# Designing a nanobody against a bacterial CENP-V/GFA domain-containing protein

Target, a bacterial CENP-V/GFA domain-containing protein: MSEHMVTCLCKKVEFSFELEKKEFAACHCKMCRNWGGGPLMSILNTSNVSFVKDSSIKRYNSSNWAERGFCSECGTHLFYKFKGKELYHIPLGLLASDEGFKFDIQFFIDKSSDLYSFKEETKCLTEKEIFEMFS

Starting nanobody, numbered sequentially along the chain: QVQLVEYGGGSVQAGGYLRLSCVASGSTSSIYGMGWYRQAPGKERELVASISIYGVTKYADSVKGRFTISRDNAKNTVYLQMNSLKPEDTAVYYCAASTRMSGKPDYWGQGTQVTVSS

Here is the predicted structure of the unmutated complex.
């Protein structure tokens, strides 16, 4: 388990979390690309998320299953959270250092842009494979 | 760590119904999907039904229209309603869960026997 402290660009938001593996994923779905201008690269199985400074966090109810958090002052994207669970996907770019992280998997590869691809050989999942567990 | 416990197995005549439940405990916030597998004697374990964190369900062709998977997030419980049961549905039914958005289940229950007599 490693502990990480992150902040938004203006430093008005500050929160911590724990993780066991330094891995990240890229999500190519249209909503993620619309939200951030490209694939959402995030750390998945996070735990013990704790908000130290949270007064400027705004939450957008982006789907039936999730909300997206951002700083209302600087716009920094802070997390993607599943409703009804303490399960946060946290943008990799919030980390002061990404040393030792591995690019693990790509989601919604069938929704990816034709304009670019990653060099890394990763497992890739389609929309169907993601929504239909155990397929 | 996640623990899964199945309930509701038993014996029933063909055409009958049963409802299975699976209660998850432990690190349940890490669960991205749950489902039911079954294994009849001499056969491979097969997926029966699954439900993802997104609420999307999947069914084996052999049970479509007869079985329904559902969940109660507040209770960390998944259900399998089995209607119009056939002798071919006789098997040990296993609850399964995955703590990753993809791939195979990484947690299993001990299983519950379902027996359908003609």
């Amino acid at each position: 388990m490693s502990e990480h402290m992150v902040t938004c660009l203006c430093k008005k938001v500050e929160f911590s979390f724990e993780l066991e593996k330094k891995e990240f994923a890229a999500c190519h779905c249209k909503m993620c690309r619309n939200w951030g201008g490209g694939p959402l690269m995030s750390i998945l199985n996070t735990s013990n998320v704790s908000f130290v400074k949270d007064s400027s966090i705004k939450r957008y109810n982006s789907s039936n299953w999730a909300e997206r958090g951002f700083c209302s002052e600087c716009g920094t994207h802070l997390f993607y959270k599943f409703k009804g669970k303490e399960l946060y996907h946290i943008p990799l770019g919030l980390l002061a250092s990404d040393e030792g992280f591995k690019f693990d998997i790509q989601f919604f590869i069938d929704k990816s842009s034709d304009l670019y691809s990653f060099k890394e050989e990763t497992k890739c999942l389609t929309e169907k494979e993601i929504f239909e567990m155990f397929s | 760590q996640v623990q899964l416990v199945e309930y509701g197995g038993g014996s029933v005549q063909a055409g009958g119904y049963l409802r299975l439940s699976c209660v998850a405990s432990g690190s349940t916030s890490s669960i991205y999907g749950m489902g039911w597998y079954r294994q009849a004697p001499g056969k491979e374990r097969e997926l029966v039904a699954s439900i993802s964190i997104y609420g999307v369900t999947k069914y084996a062709d052999s049970v479509k229209g007869r079985f329904t998977i559902s969940r109660d997030n507040a209770k960390n419980t998944v259900y399998l309603q089995m209607n119009s049961l056939k002798p071919e549905d006789t098997a040990v039914y296993y609850c399964a869960a995955s703590t990753r958005m993809s791939g195979k289940p990484d947690y299993w229950g001990q299983g519950t026997q379902v027996t359908v007599s003609s």

All structures and outcomes here were computed, and none was tested experimentally.

## Design 1: Y32W

The binder's Y32, in CDR1, packed against target F82, L87 and H89 and hydrogen-bonded to H89. With tryptophan there, the design was predicted to bind much more weakly. The new ring touched target L44 and H89 but lost F82, L87 and the hydrogen bond, suggesting a site fitted to tyrosine's shape and hydroxyl.

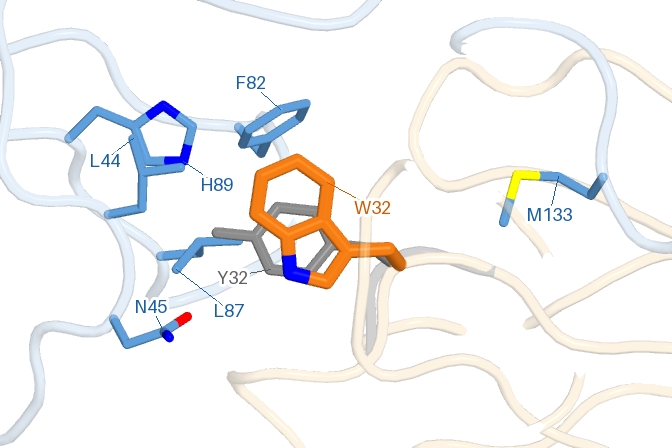
Y32W near target F82, L87 and H89, with the old side chain gray, the new one orange and target residues blue. Here and below, any dashes link polar atoms that lie close in one sampled model; the description keeps to bonds found in a majority of the models.

## Design 2: Y54R

In CDR2, binder Y54 lay against target W65, F82, I130 and F131. Arginine sent computed binding sharply down. It kept the aromatic neighbors but lost I130, and binder S52 lost its hydrogen bond to the target's F131 backbone. A charge was probably a poor match for this hydrophobic patch.

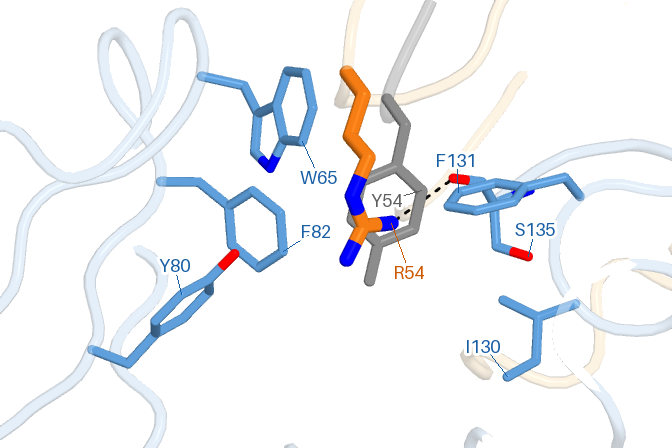
Y54R with target W65, F82, I130 and F131.

## Design 3: S30R

Binder S30, in CDR1, only grazed target N45. Arginine was predicted to be neutral, so the starting design remained the running best. A salt bridge formed with target E20, but exposed ion pairs often gain little because water already solvates both charges.

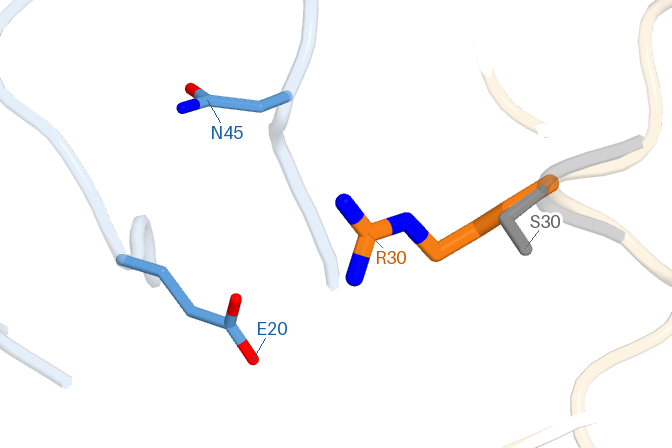
S30R with target E20 and N45.

## Design 4: G35W

The binder's G35, in CDR1, made marginal contact with target F134. Tryptophan was computed to be unfavorable. It reached target M133, but binder Y37 and S50 lost contact with F134, and S50 lost its hydrogen bond to the M133 backbone. The bulky ring probably took space that F134 needed.

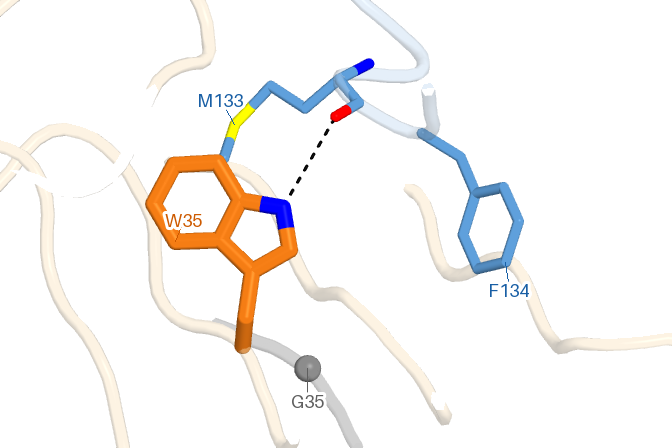
G35W beside target M133 and F134.

## Design 5: V56L

Binder V56, in CDR2, rested on target F131. Leucine was predicted to impair binding. It still touched F131, but the S52 hydrogen bond to that residue disappeared, as did binder Y32's contact with target F82 and binder R100's salt bridge with target E23. The longer side chain may have shifted the binder's seating.

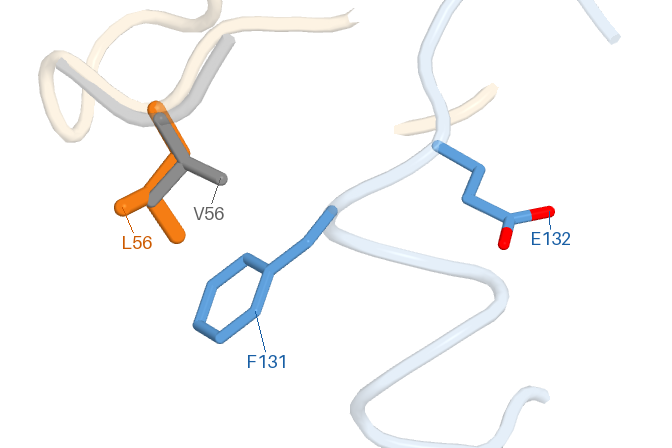
V56L beside target F131 and E132.

## Design 6: S50K

In CDR2, binder S50 touched target F134 and hydrogen-bonded to the backbone of target M133. Lysine was predicted to be strongly deleterious. It contacted F134 and bonded to that residue's backbone instead, while the binder's framework residues Y37 and L47 lost F134. A long, charged side chain probably disturbed the phenyl ring's seat.

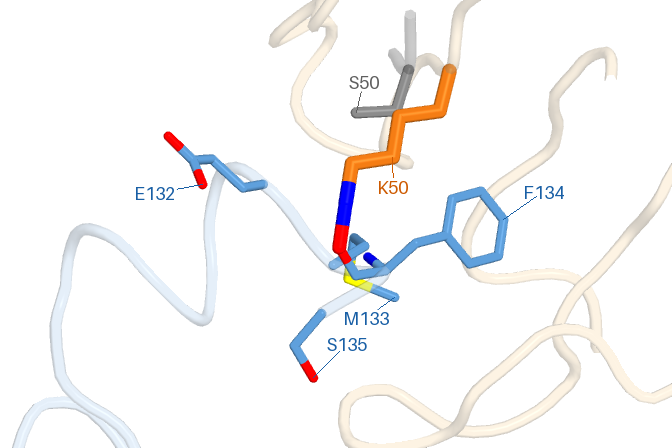
S50K with target E132 through S135.

## Design 7: G103P

Binder G103, in CDR3, scarcely reached target F134. Computed binding was essentially unchanged with proline, which was not kept. Proline met target L125 and made a backbone hydrogen bond with target S135, while binder V56 and M101 gained target E132 and I130, respectively. S50 lost its bond to M133. The added contacts brought no evident net benefit.

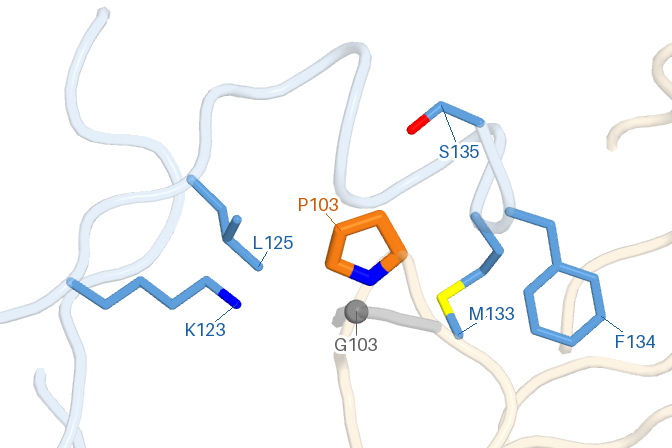
G103P with target K123, L125, F134 and S135.

## Design 8: I53W

The binder's I53, in CDR2, packed against target F82 and K85. The tryptophan design was predicted to bind far more weakly. Both contacts persisted, but neighboring binder S52 lost its bond to target F131. The larger ring may have displaced CDR2, although the contacts explain little of so large a drop.

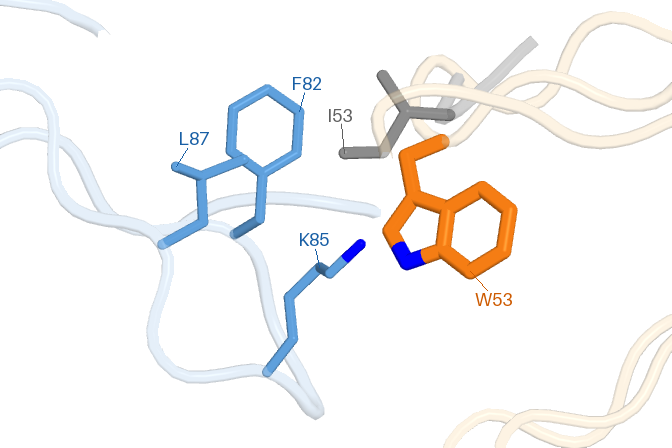
I53W with target F82, K85 and L87.

## Design 9: S50I

Isoleucine replaced binder S50, the serine that touched target F134 and bonded to the M133 backbone. Computed binding went down. Isoleucine packed against both residues but could not make serine's hydrogen bond. Binder L47 lost F134, and the S52 bond and R100 salt bridge also broke. Since lysine likewise cost the L47 contact, this position probably needed a small side chain.

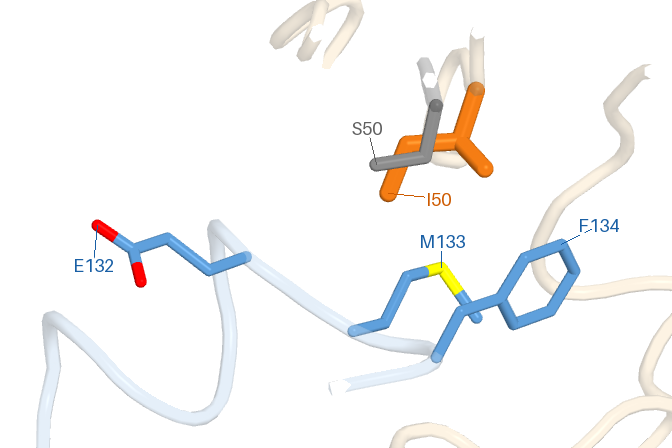
S50I with target E132, M133 and F134.

## Design 10: Y32F

This mutation removed only the hydroxyl from binder Y32, which touched target F82 and L87 and hydrogen-bonded to H89. It was computed to be highly unfavorable. Phenylalanine retained F82 and L87 but lost H89. Binder T28's backbone bond to target K85 and the R100 salt bridge also vanished. Both Y32 replacements lacked the H89 hydrogen bond, pointing to it as a likely anchor.

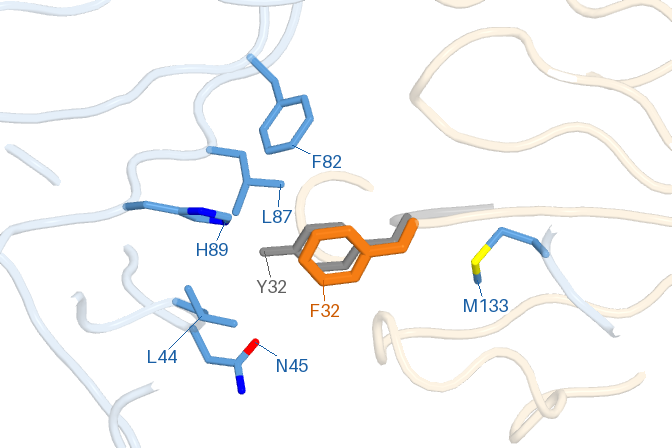
Y32F with target F82, L87 and H89.

## Design 11: M101F

Binder M101, in CDR3, lay against target L44 and F107. Phenylalanine was predicted to be deleterious, even though it kept both contacts and added target I130. The contacts did not explain this result; flexible methionine may simply have fitted better than a rigid ring.

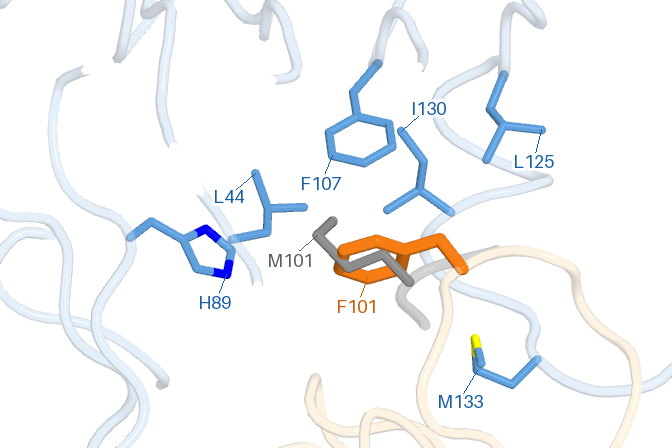
M101F with target L44, F107 and I130.

## Design 12: Y54S

Serine replaced binder Y54, whose ring contacted target W65, F82, I130 and F131. The design was predicted to bind more weakly. Serine reached only W65, and the S52 bond to F131 was lost, although binder S102 picked up I130. Together with arginine's result, this suggested that the patch favored an uncharged aromatic ring.

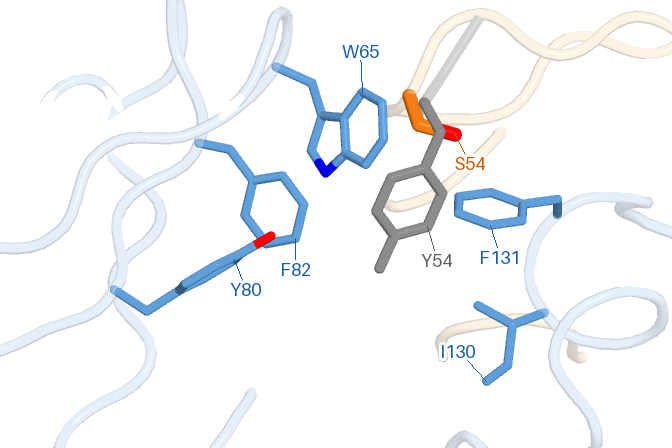
Y54S with target W65, F82, I130 and F131.

## Design 13: S30A

Binder S30, which lightly brushed target N45, became alanine. Computed binding stayed about level, and the running best was unchanged. Alanine was just as marginal a neighbor of N45. With arginine also tolerated, this side chain appeared to contribute little.

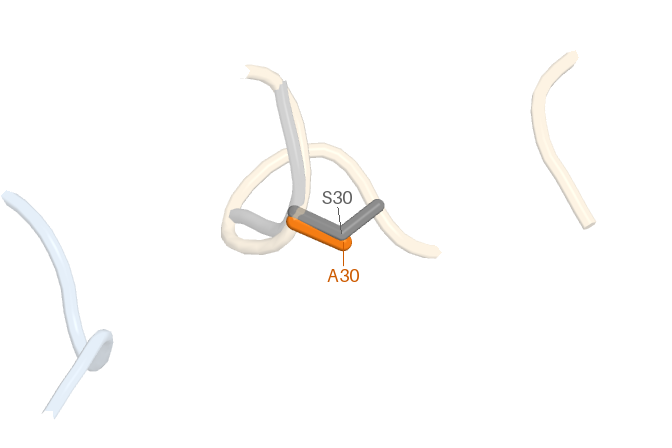
S30A, with no target residue close enough to be drawn.

## Design 14: S98I

The binder's S98, in CDR3, touched target F134. Isoleucine was predicted to improve binding, and this design became the running best. I98 packed against both M133 and F134. Binder Y32 and Y54 also gained M133, and V56 gained target E132, while S50 and S52 lost their M133 interactions. Enclosing the target's methionine in hydrophobic side chains probably outweighed the lost S50 hydrogen bond.

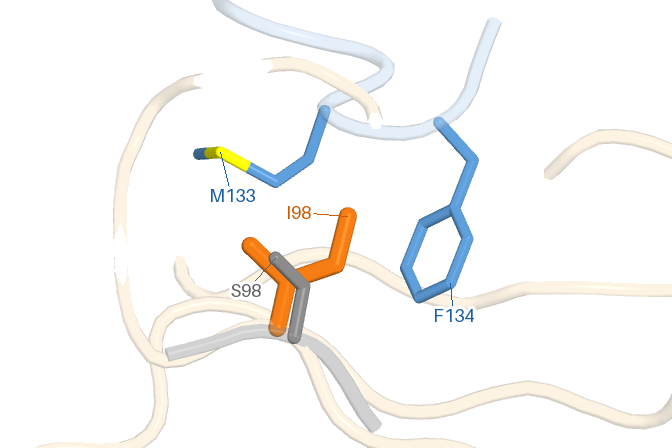
S98I beside target M133 and F134.

## Design 15: I31S

In the running best, which now carried S98I, binder I31 in CDR1 made only slight contact with target K85. Serine was predicted to impair binding severely. The variant could not be placed reliably on the target, leaving its contacts unknown. Isoleucine may have supported the shape of CDR1, but this remained speculation.

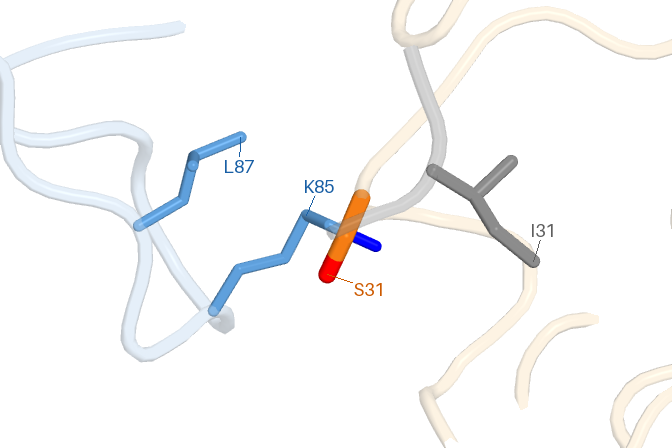
I31S laid onto the earlier design's pose, with target K85 and L87.

## Design 16: S102G

In the S98I design, binder S102 in CDR3 hydrogen-bonded through its backbone to target K123. With glycine, computed binding went up, giving a new running best with both mutations. The K123 bond survived, and binder S29 gained contact with target E86. Binder R100 lost a salt bridge with target D104, and binder G103 lost its hydrogen bonds to target S135. The contacts offered no clear explanation, though glycine may have eased the loop's conformation.

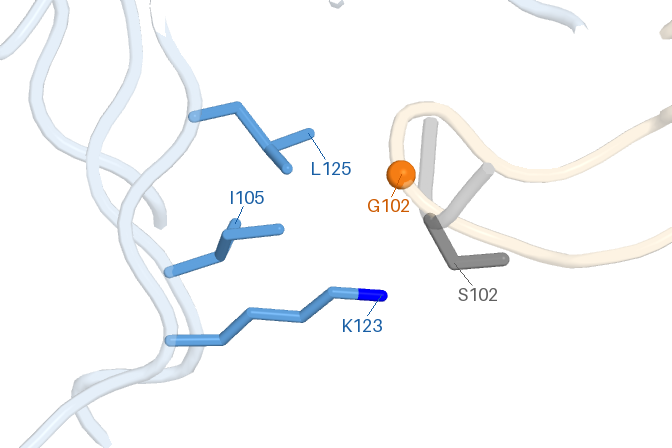
S102G with target I105, K123 and L125.

## Design 17: I98S

Binder I98, packed against target M133 and F134, was returned to serine while G102 stayed. Computed binding fell steeply, so isoleucine was retained. Serine touched only F134, binder Y54 lost M133, and binder V56 and K58 lost their contact and salt bridge with target E132. S50 and S52 regained M133 and R100 regained D104, without making up the loss. This supported the inference that hydrophobic packing at position 98 mattered.

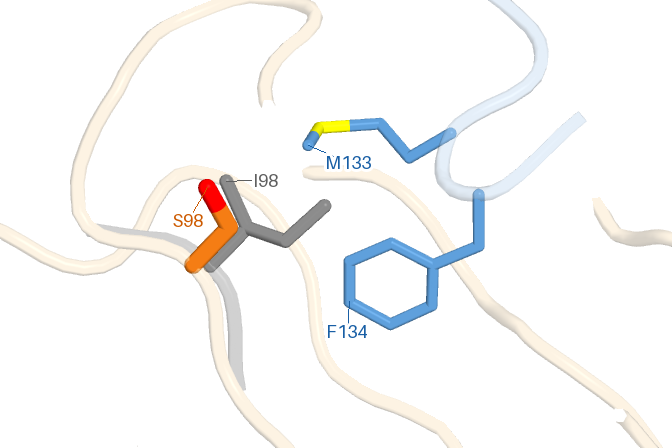
I98S beside target M133 and F134.

## What the predictions favored

The best design overall was design 16, carrying S98I+S102G. It had a confidently modelled interface and was predicted to bind far more tightly than the start.

Final sequence: QVQLVEYGGGSVQAGGYLRLSCVASGSTSSIYGMGWYRQAPGKERELVASISIYGVTKYADSVKGRFTISRDNAKNTVYLQMNSLKPEDTAVYYCAAITRMGGKPDYWGQGTQVTVSS

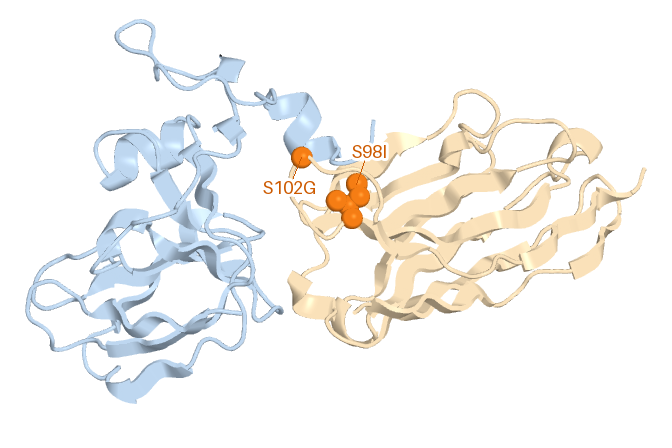
The final complex, with the target pale blue, the binder pale orange and side chains that differ from the start as orange spheres.

The predictions favored close hydrophobic packing around target M133 and F134. Isoleucine at binder position 98 touched both, while binder Y37, L47 and P105 flanked F134. Small residues at binder positions 35 and 50 appeared to leave room for that ring.

The modelled interface also relied on two binder tyrosines: Y32, with its hydroxyl bonded to target H89, and Y54, with its ring against target W65, F82, I130 and F131. Binder I53, V56 and M101 each fared better than a larger replacement, and I31 far better than serine. In CDR3, glycine was preferred to serine at position 102, whereas proline at 103 and both changes at CDR1 position 30 were neutral.

The computed results argued against adding bulk at already snug positions, placing charges at binder positions 50 or 54, and removing the Y32 hydroxyl. An extra contact or a peripheral salt bridge was not enough, by itself, to improve predicted binding.